A surface that mixes long, positively charged side chains with hydrophobic ones poses two chemical problems at once. A binder must cover the nonpolar groups, and it must supply partners for any charges and backbone groups that it shields from water. The surface here belongs to a RING-type domain-containing protein from Agaricomycetes incertae sedis, and the binder is an antibody Fv.

Target sequence, possibly one domain of the protein: MVQDILGPASPGAQGGAAPAGGADDEAATALQGRIEMQRRRVTKDGRVKLKLTLLGAVVDKCGICLSQFKDRDEAMLGPKCQHAYHDRCLRRWLAMNRTCPICREALSLGEE

Starting heavy (VH) and light (VL) domains: VH: EVKLVESEGGLVQPGSSMKFSCTASGFTFSDYWMAWVRQVPGKGLEWVANINPISTIIDYLDSLKSRFIISRDNAKNILYLQMSSLKSEDTATYYCARDDFEEGLLYWGQGTTLTVSS VL: DIVMTQSQKFMSTSVGDRVSVTCKASQNIGDFFAWYQQKPGQSPKALIYSATTRNSGVPDRFTGSGSGTDFTLTINNVQSEDLAYFCQQSLGLRYTFGGGTKLEIK

Co-folded model of the target and the binder:
Amino acid sequence: MVQDILGPASPGAQGGAAPAGGADDEAATALQGRIEMQRRRVTKDGRVKLKLTLLGAVVDKCGICLSQFKDRDEAMLGPKCQHAYHDRCLRRWLAMNRTCPICREALSLGEE
Amino acid sequence: EVKLVESEGGLVQPGSSMKFSCTASGFTFSDYWMAWVRQVPGKGLEWVANINPISTIIDYLDSLKSRFIISRDNAKNILYLQMSSLKSEDTATYYCARDDFEEGLLYWGQGTTLTVSS
Amino acid sequence: DIVMTQSQKFMSTSVGDRVSVTCKASQNIGDFFAWYQQKPGQSPKALIYSATTRNSGVPDRFTGSGSGTDFTLTINNVQSEDLAYFCQQSLGLRYTFGGGTKLEIK
């Protein structure tokens, strides 16, 4: 089994997993974490397969700058949509916007 | 070597349209946000527009968004600026720039001059 | 939009001097702030990013300081090629620049 390194979920993938949000008036708060790079296994030809996670979710690229995450990057995750961003990229976006850049769900940094 | 080369500028009449292109080389163009910035001689710089690597995030200076369209062709490594309903205040040197996010607008073209005059 | 104000359009100085160029933001922008240098006939050059960090190849005679709304570029040992400096906010991915400060070298 080869572990894929995957980016943020596609725009359509969020459709299946809305948490119990109800009539919440408030934008969801982005979850801050640090990228973990895990060595999954060595393939038959000796290569190490790598997996990047943010707060347990498999991630690949920042949804704003589109650069691949590196181990130990500071990053943020949309709590409902699971889209992932570098910490500074999302802070720049949310300074003038109130939504996830990918799925447009309401999103905030919480307390300023 | 990173290189950005704007297309030739020109003299146009008010109300005209014009399209600038910026040809990129020396880097993977499709990995970077790109921007247009303009400068009236003897005055400051004015950000015009930016566009992310895959054209899903685009923004403009508010006063220009009804008349200017930024776009890119990642297969050809070209950034574009389509300008319509041109006015005398659009007279400026226009720069294509690569946005390196943390490091800022790190690489700039040499600029191309648009003159809007009767 | 966030307005960036450089109140001194021109500053007189001499080679070897120490000068400070100031810039004020119309709102708190944290450290999402940069300095650019422009020489005559050339495109702008990115000098300082994140308010205080020099870009690669920038001499240590350039020092950025400040955060929030008040920012300063300190230039030690002014040289004859030091001409114009522009501040820039980078918050919200919508950039605005200050009007610029030109050094007049005597």

Numbering runs sequentially along each chain rather than by an antibody scheme. Binder residues are marked heavy or light, and all others belong to the target. Every structure and outcome here is computed, so a prediction, not an assay, decides each verdict.

The site combines a helical region, bearing Arg88, Cys89, Arg92, Trp93 and Ala95, with a loop bearing Ile64, Cys65 and Leu66. Initially, heavy Trp33 lies against Ile64 and hydrogen-bonds to its backbone, while heavy Phe101 spans loop and helix. Heavy Glu102 and light Asp31 form salt bridges with Arg88, and CDR-L3 gathers around Arg92. Each mutant is built on, and compared with, the best design so far, called the template.

The first mutant, heavy p.Ile57Leu/p.Ile58Leu, is flagged for a predicted gain in affinity. Both CDR-H2 swaps move a branch one carbon away from the backbone. Heavy Ile57 lies against Trp93, and its replacement also reaches Pro101. Heavy Leu58 meets Pro8, where the isoleucine has no steady partner. The binder shifts, bringing light Leu93 onto Trp93. Broader hydrophobic contact is a plausible cause, although neither swap can be credited alone. This mutant becomes the template.

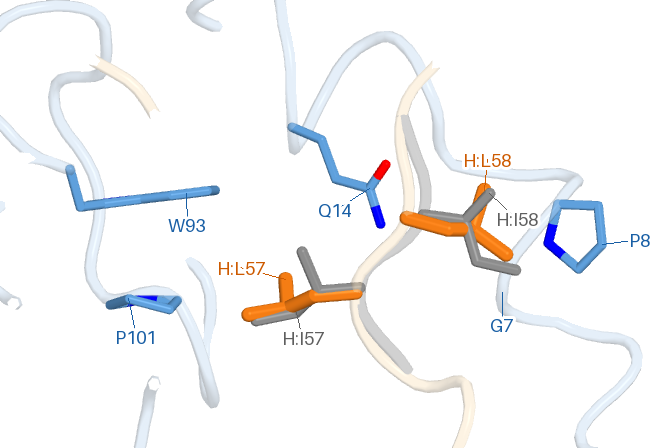
Heavy p.Ile57Leu/p.Ile58Leu near Pro8, Trp93 and Pro101, with the old binder overlaid on the new pose, old side chains gray, new ones orange and target residues blue. Throughout, dashed lines are the polar contacts of just the one model drawn; the text goes by what most predictions agree on, which may be fewer bonds.

If heavy p.Leu57Tyr and light p.Asp31Asn/p.Leu91Ile are made, the binder is predicted to bind much worse. No reliable complex emerges, so only the template's contacts can guide us. A bulky phenol replaces the leucine against Trp93 and Pro101, the charge facing Arg88 in CDR-L1 disappears, and the CDR-L3 leucine on Ala95 and Met96 changes shape. Any of these could be responsible.

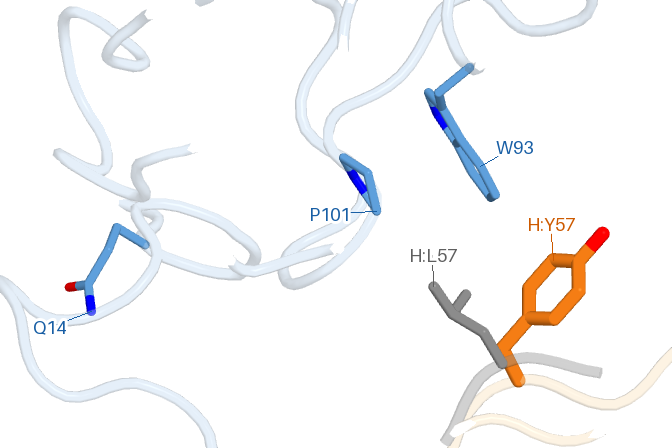
Heavy p.Leu57Tyr with Gln14, Trp93 and Pro101.

With heavy p.Asn52Gln/p.Thr56Ile and light p.Arg94Thr, the modelled grip on the target tightens. In CDR-H2, heavy Asn52 only grazes Leu66. Glutamine, longer by one methylene, rests against it and hydrogen-bonds to the backbone of Gly63 and Ile64. The other swapped positions have no steady contact before or after. As the binder resettles, heavy Trp33 gains Cys65, and heavy Leu57 and light Leu93 gain Ile64, while light Tyr95 loses its hydrogen bond to Arg92. The contacts point to the glutamine without isolating it. All three swaps enter the template.

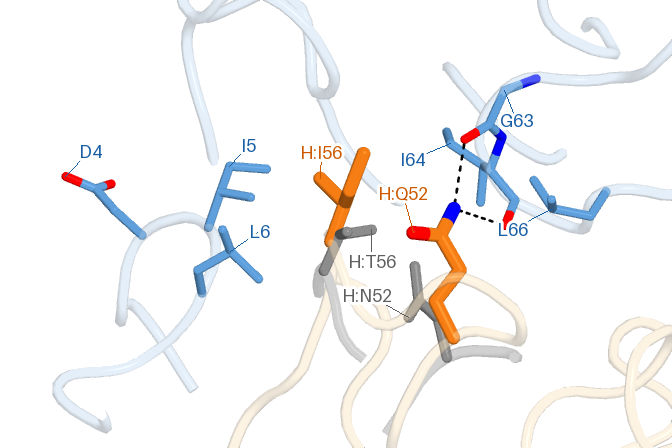
Heavy p.Asn52Gln/p.Thr56Ile with target residues including Gly63, Ile64 and Leu66.

Heavy p.Pro53Val/p.Asp59Glu with light p.Asp31Gln is flagged for a large predicted loss of affinity, and yields no trustworthy pose. In the template, heavy Pro53 touches Leu66, heavy Asp59 has no steady partner, and light Asp31 pairs with Arg88. The mutant gives up both a backbone constraint and a salt bridge, and their effects cannot be separated here.

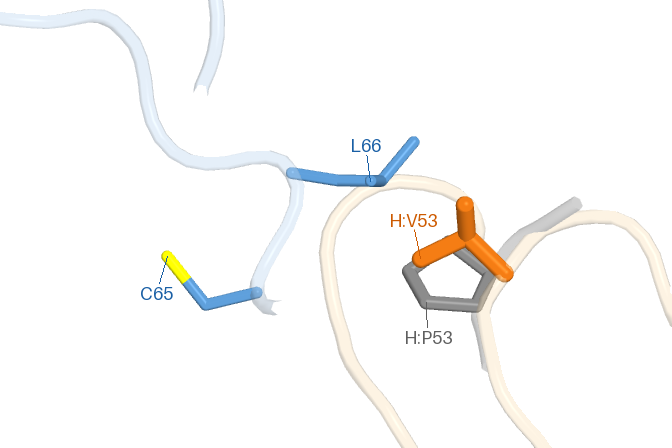
Heavy p.Pro53Val, laid onto the template's pose, with Cys65 and Leu66.

If light p.Leu91Asn is made alone, predicted binding is far worse. The leucine covers Ala95 and Met96, and with asparagine the complex cannot be placed with confidence. An amide of similar size is probably a poor substitute because these nonpolar side chains offer little to replace its hydrogen bonds with water.

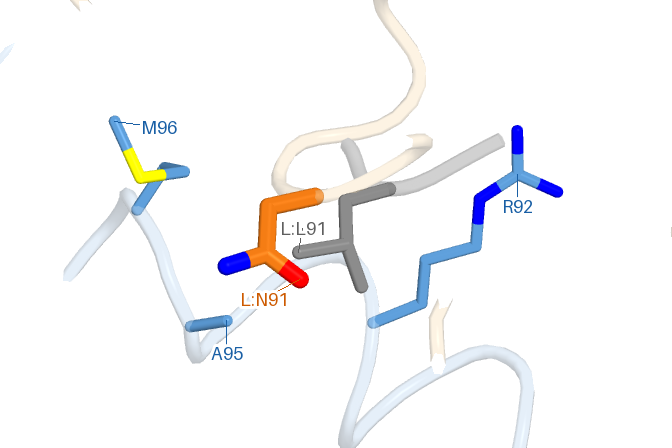
Light p.Leu91Asn with Arg92, Ala95 and Met96.

The computed grip of heavy p.Asp59Met neither tightens nor loosens appreciably. Methionine reaches Trp93, whereas the aspartate holds nothing steadily. The binder shifts, restoring the hydrogen bond from light Tyr95 to Arg92 but parting heavy Trp33 from Cys65. Gains and losses may simply cancel, and the template is unchanged.

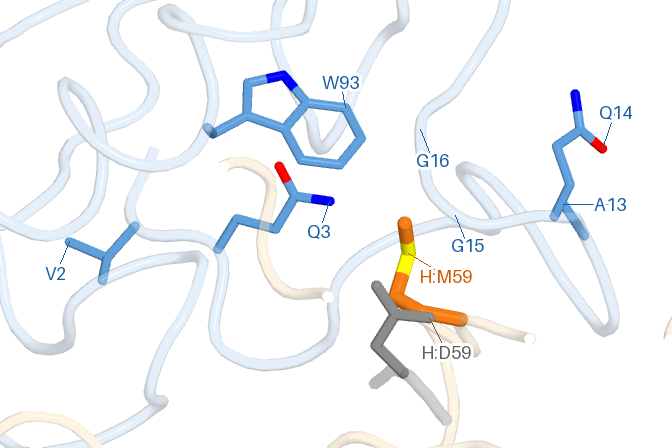
Heavy p.Asp59Met with Trp93 and residues near the target's N terminus.

Heavy p.Ile54Leu with light p.Phe32Ile/p.Ser90Glu is flagged for a steep fall in predicted affinity. Heavy position 54 touches Leu66 either way. Light Phe32 lies against both Arg88 and Arg92, but isoleucine retains only Arg92. Light Glu90 forms a salt bridge with Arg92 in place of the serine's backbone hydrogen bond, and heavy Trp33 slips off Cys65. Aromatic faces suit arginine, so losing the ring may contribute. Whatever the cause, a new salt bridge does not rescue the combination.

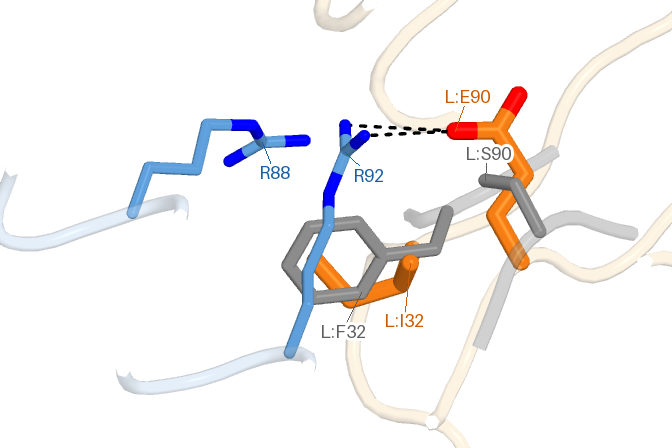
Light p.Phe32Ile/p.Ser90Glu with Arg88 and Arg92.

If light p.Gly92Phe is made, the binder is expected to bind far less well, and no dependable pose is found. The glycine makes a backbone-to-backbone hydrogen bond with Arg92. Such a close approach may leave no room for a large side chain, or may require a loop conformation that glycine adopts most easily.

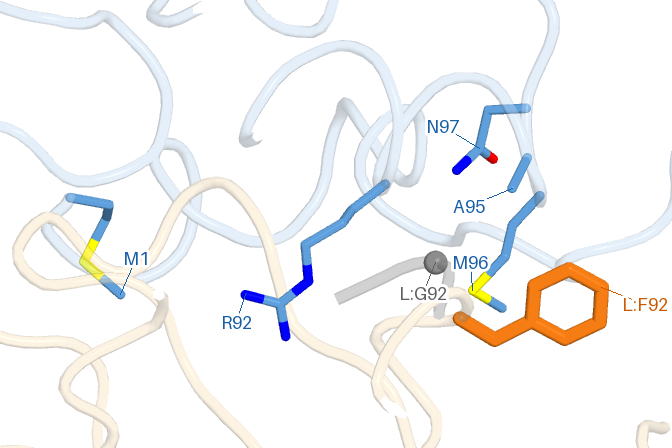
Light p.Gly92Phe with target residues including Arg92, Ala95 and Met96.

With heavy p.Pro53Val alone, the predicted grip loosens sharply. Valine still touches Leu66, but the binder moves: heavy Trp33 and heavy Leu57 lose their packing against Ile64, and heavy Ile54 leaves Leu66. Proline therefore seems to matter by shaping CDR-H2 and positioning its neighbours. This swap could by itself explain the earlier triple mutant that contains it.

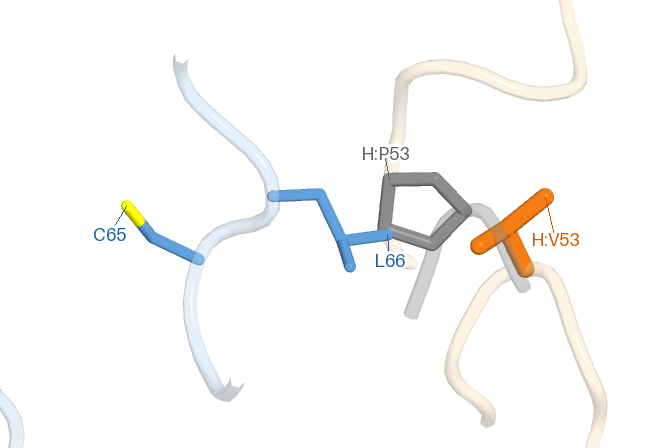
Heavy p.Pro53Val with Cys65 and Leu66.

Heavy p.Glu102Tyr with light p.Leu91Ala/p.Gly92Arg is flagged for a major loss of predicted affinity, without a credible complex to inspect. The swaps remove the CDR-H3 salt bridge to Arg88, shorten the side chain covering Ala95 and Met96, and put a bulky cation beside Arg92. Each is a plausible liability, and their shares are unknown.

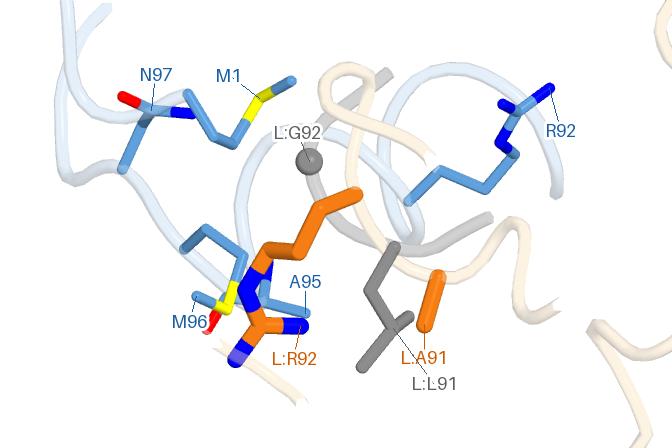
Light p.Leu91Ala/p.Gly92Arg, laid onto the template's pose, with Arg92, Ala95 and Met96 among the residues drawn.

If heavy p.Ile56Leu/p.Leu58Tyr and light p.Asp31Glu are made, modelled binding is worse. Heavy Leu56 finds Ile102, where the isoleucine has no steady contact. Heavy Leu58 now only brushes the target's N-terminal stretch, whereas tyrosine lies against Pro8 and hydrogen-bonds to the Gly7 backbone. In the shifted pose, however, light Glu31 scarcely reaches Arg88 and the salt bridge is gone. Keeping a charge need not preserve its geometry, and the peripheral gains may not repay that loss.

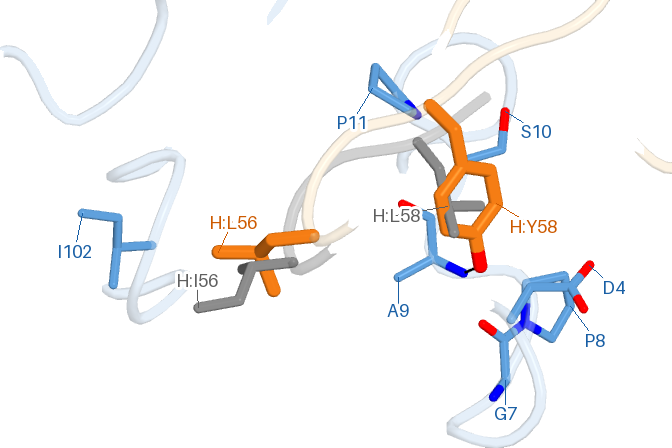
Heavy p.Ile56Leu/p.Leu58Tyr with target residues including Gly7, Pro8 and Ile102.

With heavy p.Gln52Asn and light p.Ser90Gly/p.Thr94Arg, the computed grip loosens. The shorter amide loses its hold on Gly63, Ile64 and Leu66. Light Gly90 keeps the backbone hydrogen bond to Arg92, and light position 94 remains without a steady partner. Heavy Trp33 also leaves Cys65, while heavy Leu57 and light Leu93 leave Ile64. Much of the earlier gain in contact is thus undone, making heavy position 52 the leading suspect.

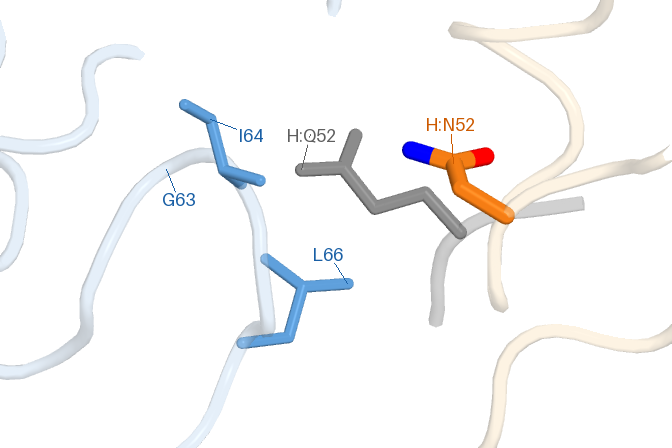
Heavy p.Gln52Asn with Gly63, Ile64 and Leu66.

Heavy p.Asp31Trp with light p.Gln27Trp/p.Thr94Trp is flagged for a large drop in predicted affinity. Heavy position 31, in CDR-H1, skims Cys65 before and after. Light position 27, in CDR-L1, loses a faint touch on Met96, which light Trp94 now lies against. The pose shifts, but these modest contact changes do not explain so large a loss.

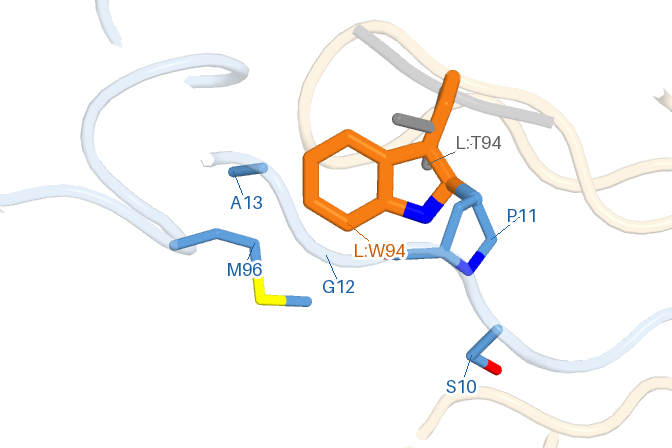
Light p.Thr94Trp with Met96 and Ser10 to Ala13, the old binder overlaid on the new pose.

If heavy p.Pro53Thr/p.Phe101His is made, binding is predicted to be much weaker, and the pose becomes uncertain. In the template, heavy Phe101 of CDR-H3 sits among Ile64, Cys65, Cys89 and Arg92. A smaller, more polar ring probably suits this largely nonpolar niche less well. Yet the proline beside Leu66 is also gone, so histidine cannot be blamed alone.

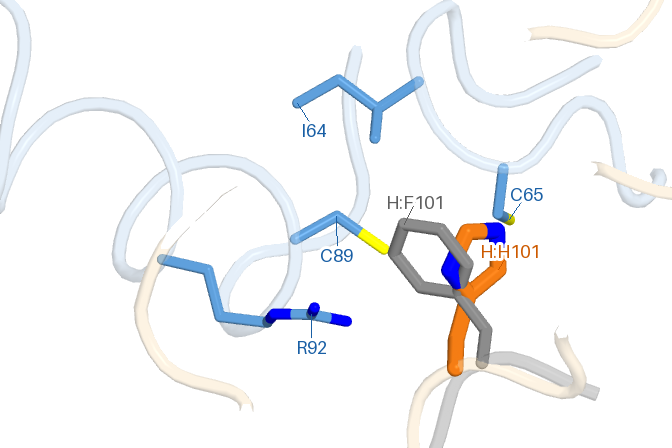
Heavy p.Phe101His, laid onto the template's pose, with Ile64, Cys65, Cys89 and Arg92.

With heavy p.Asp59Asn and light p.Leu91Glu, the expected grip loosens greatly, and no convincing complex forms. Heavy Asp59 has no steady contact to lose and has already tolerated methionine. The likelier cause is the carboxylate replacing a leucine against Ala95 and Met96, in keeping with the result for asparagine at light position 91.

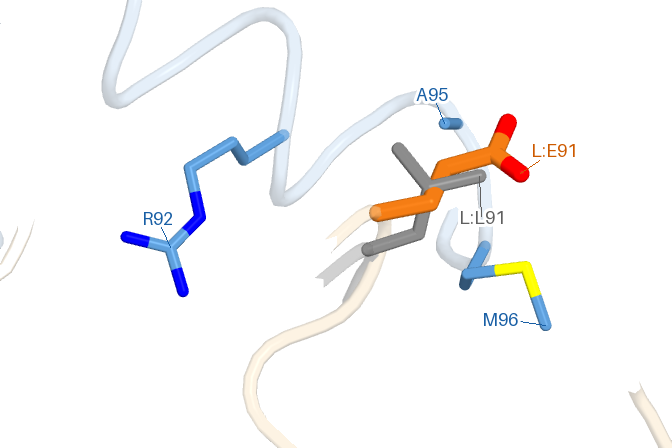
Light p.Leu91Glu, laid onto the template's pose, with Arg92, Ala95 and Met96.

Heavy p.Gln52Asn alone is flagged for a predicted loss of affinity. Asparagine merely brushes Ile64 and Leu66, and the hydrogen bonds to the Gly63 and Ile64 backbone disappear. This mutant isolates the glutamine's contribution. Since both side chains end in an amide, the advantage most likely comes from reach.

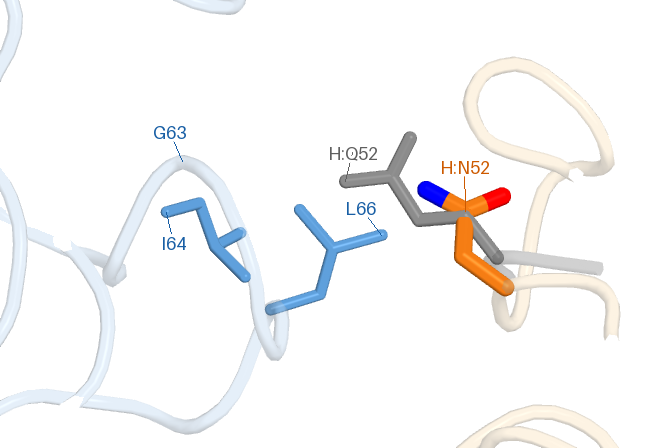
The single swap heavy p.Gln52Asn with Gly63, Ile64 and Leu66.

If heavy p.Asp59Gln/p.Phe101Tyr is made, the binder is predicted to bind worse. Heavy Gln59 gains only a glancing touch on Trp93, and tyrosine keeps the phenylalanine's partners. The binder nevertheless shifts, separating heavy Trp33 from Cys65 and heavy Leu57 from Ile64. The added hydroxyl may be awkward to accommodate, although the swaps are not tested separately.

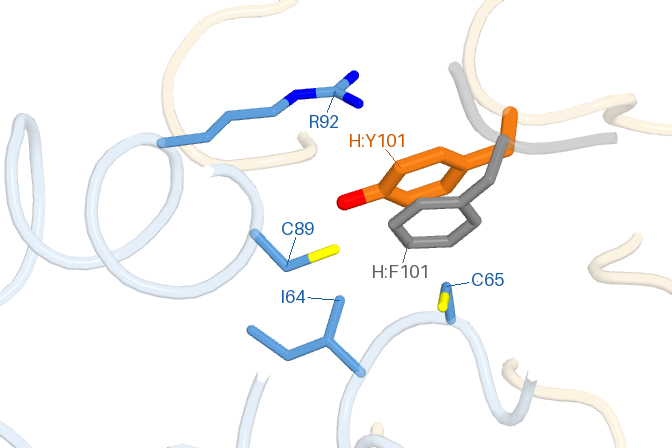
Heavy p.Phe101Tyr with Ile64, Cys65, Cys89 and Arg92.

With heavy p.Ile54Asn, the modelled grip tightens. Asparagine rests against Leu66 just as isoleucine does, and in the adjusted pose heavy Leu57 loses Ile64 and Pro101. The contacts do not account for the improvement. Perhaps asparagine suits the conformation or solvent exposure of this part of CDR-H2. The swap is kept.

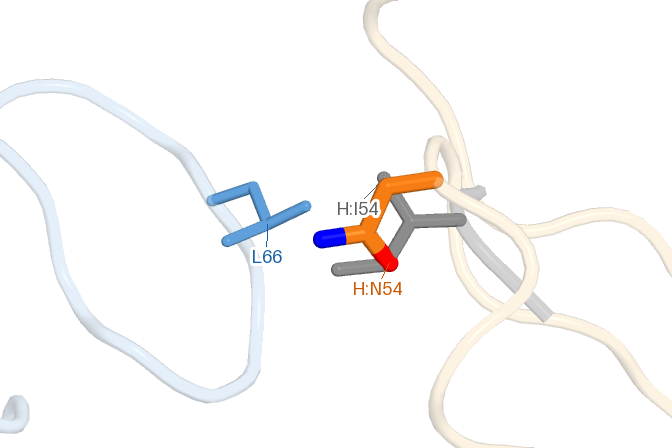
Heavy p.Ile54Asn with Leu66.

This last template is the best design overall, with a confidently modelled interface and far better predicted binding than the start. It carries heavy p.Asn52Gln/p.Ile54Asn/p.Thr56Ile/p.Ile57Leu/p.Ile58Leu and light p.Arg94Thr.

Final sequences: VH: EVKLVESEGGLVQPGSSMKFSCTASGFTFSDYWMAWVRQVPGKGLEWVANIQPNSILLDYLDSLKSRFIISRDNAKNILYLQMSSLKSEDTATYYCARDDFEEGLLYWGQGTTLTVSS VL: DIVMTQSQKFMSTSVGDRVSVTCKASQNIGDFFAWYQQKPGQSPKALIYSATTRNSGVPDRFTGSGSGTDFTLTINNVQSEDLAYFCQQSLGLTYTFGGGTKLEIK

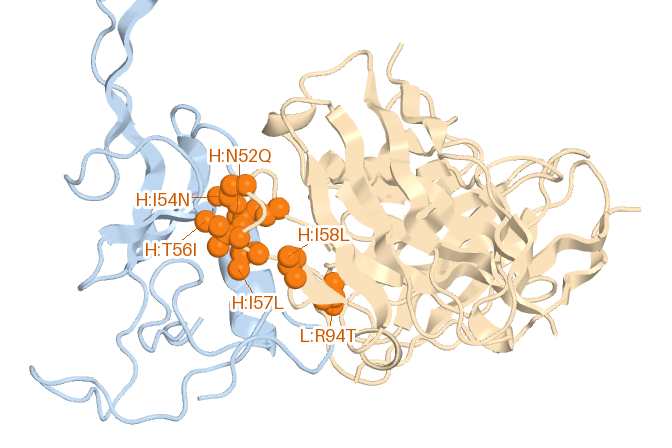
The whole final complex, with the target pale blue, the binder pale orange and side chains that differ from the start shown as orange spheres.

Against the target's loop, the predictions favor glutamine at heavy 52, long enough to reach the Gly63 and Ile64 backbone, proline at heavy 53, and asparagine over isoleucine at heavy 54. Heavy Trp33, never varied, holds Ile64 and Cys65. Against the helical region, they favor leucine at light 91 for Ala95 and Met96, and glycine at light 92 for the close approach to Arg92.

Support is less direct for residues changed only in combination. The best design has leucine at heavy 57 against Trp93, phenylalanine at heavy 101 between loop and helix, and phenylalanine at light 32 against Arg88, Arg91 and Arg92. It pairs Arg88 with the carboxylates of heavy Glu102 and light Asp31.

The predictions argue against polarity at light 91, bulk at light 92, shortening heavy Gln52 and replacing heavy Pro53. They also discourage loading the rim with large aromatic groups, or giving up the acidic partners of Arg88 in exchange for peripheral contacts.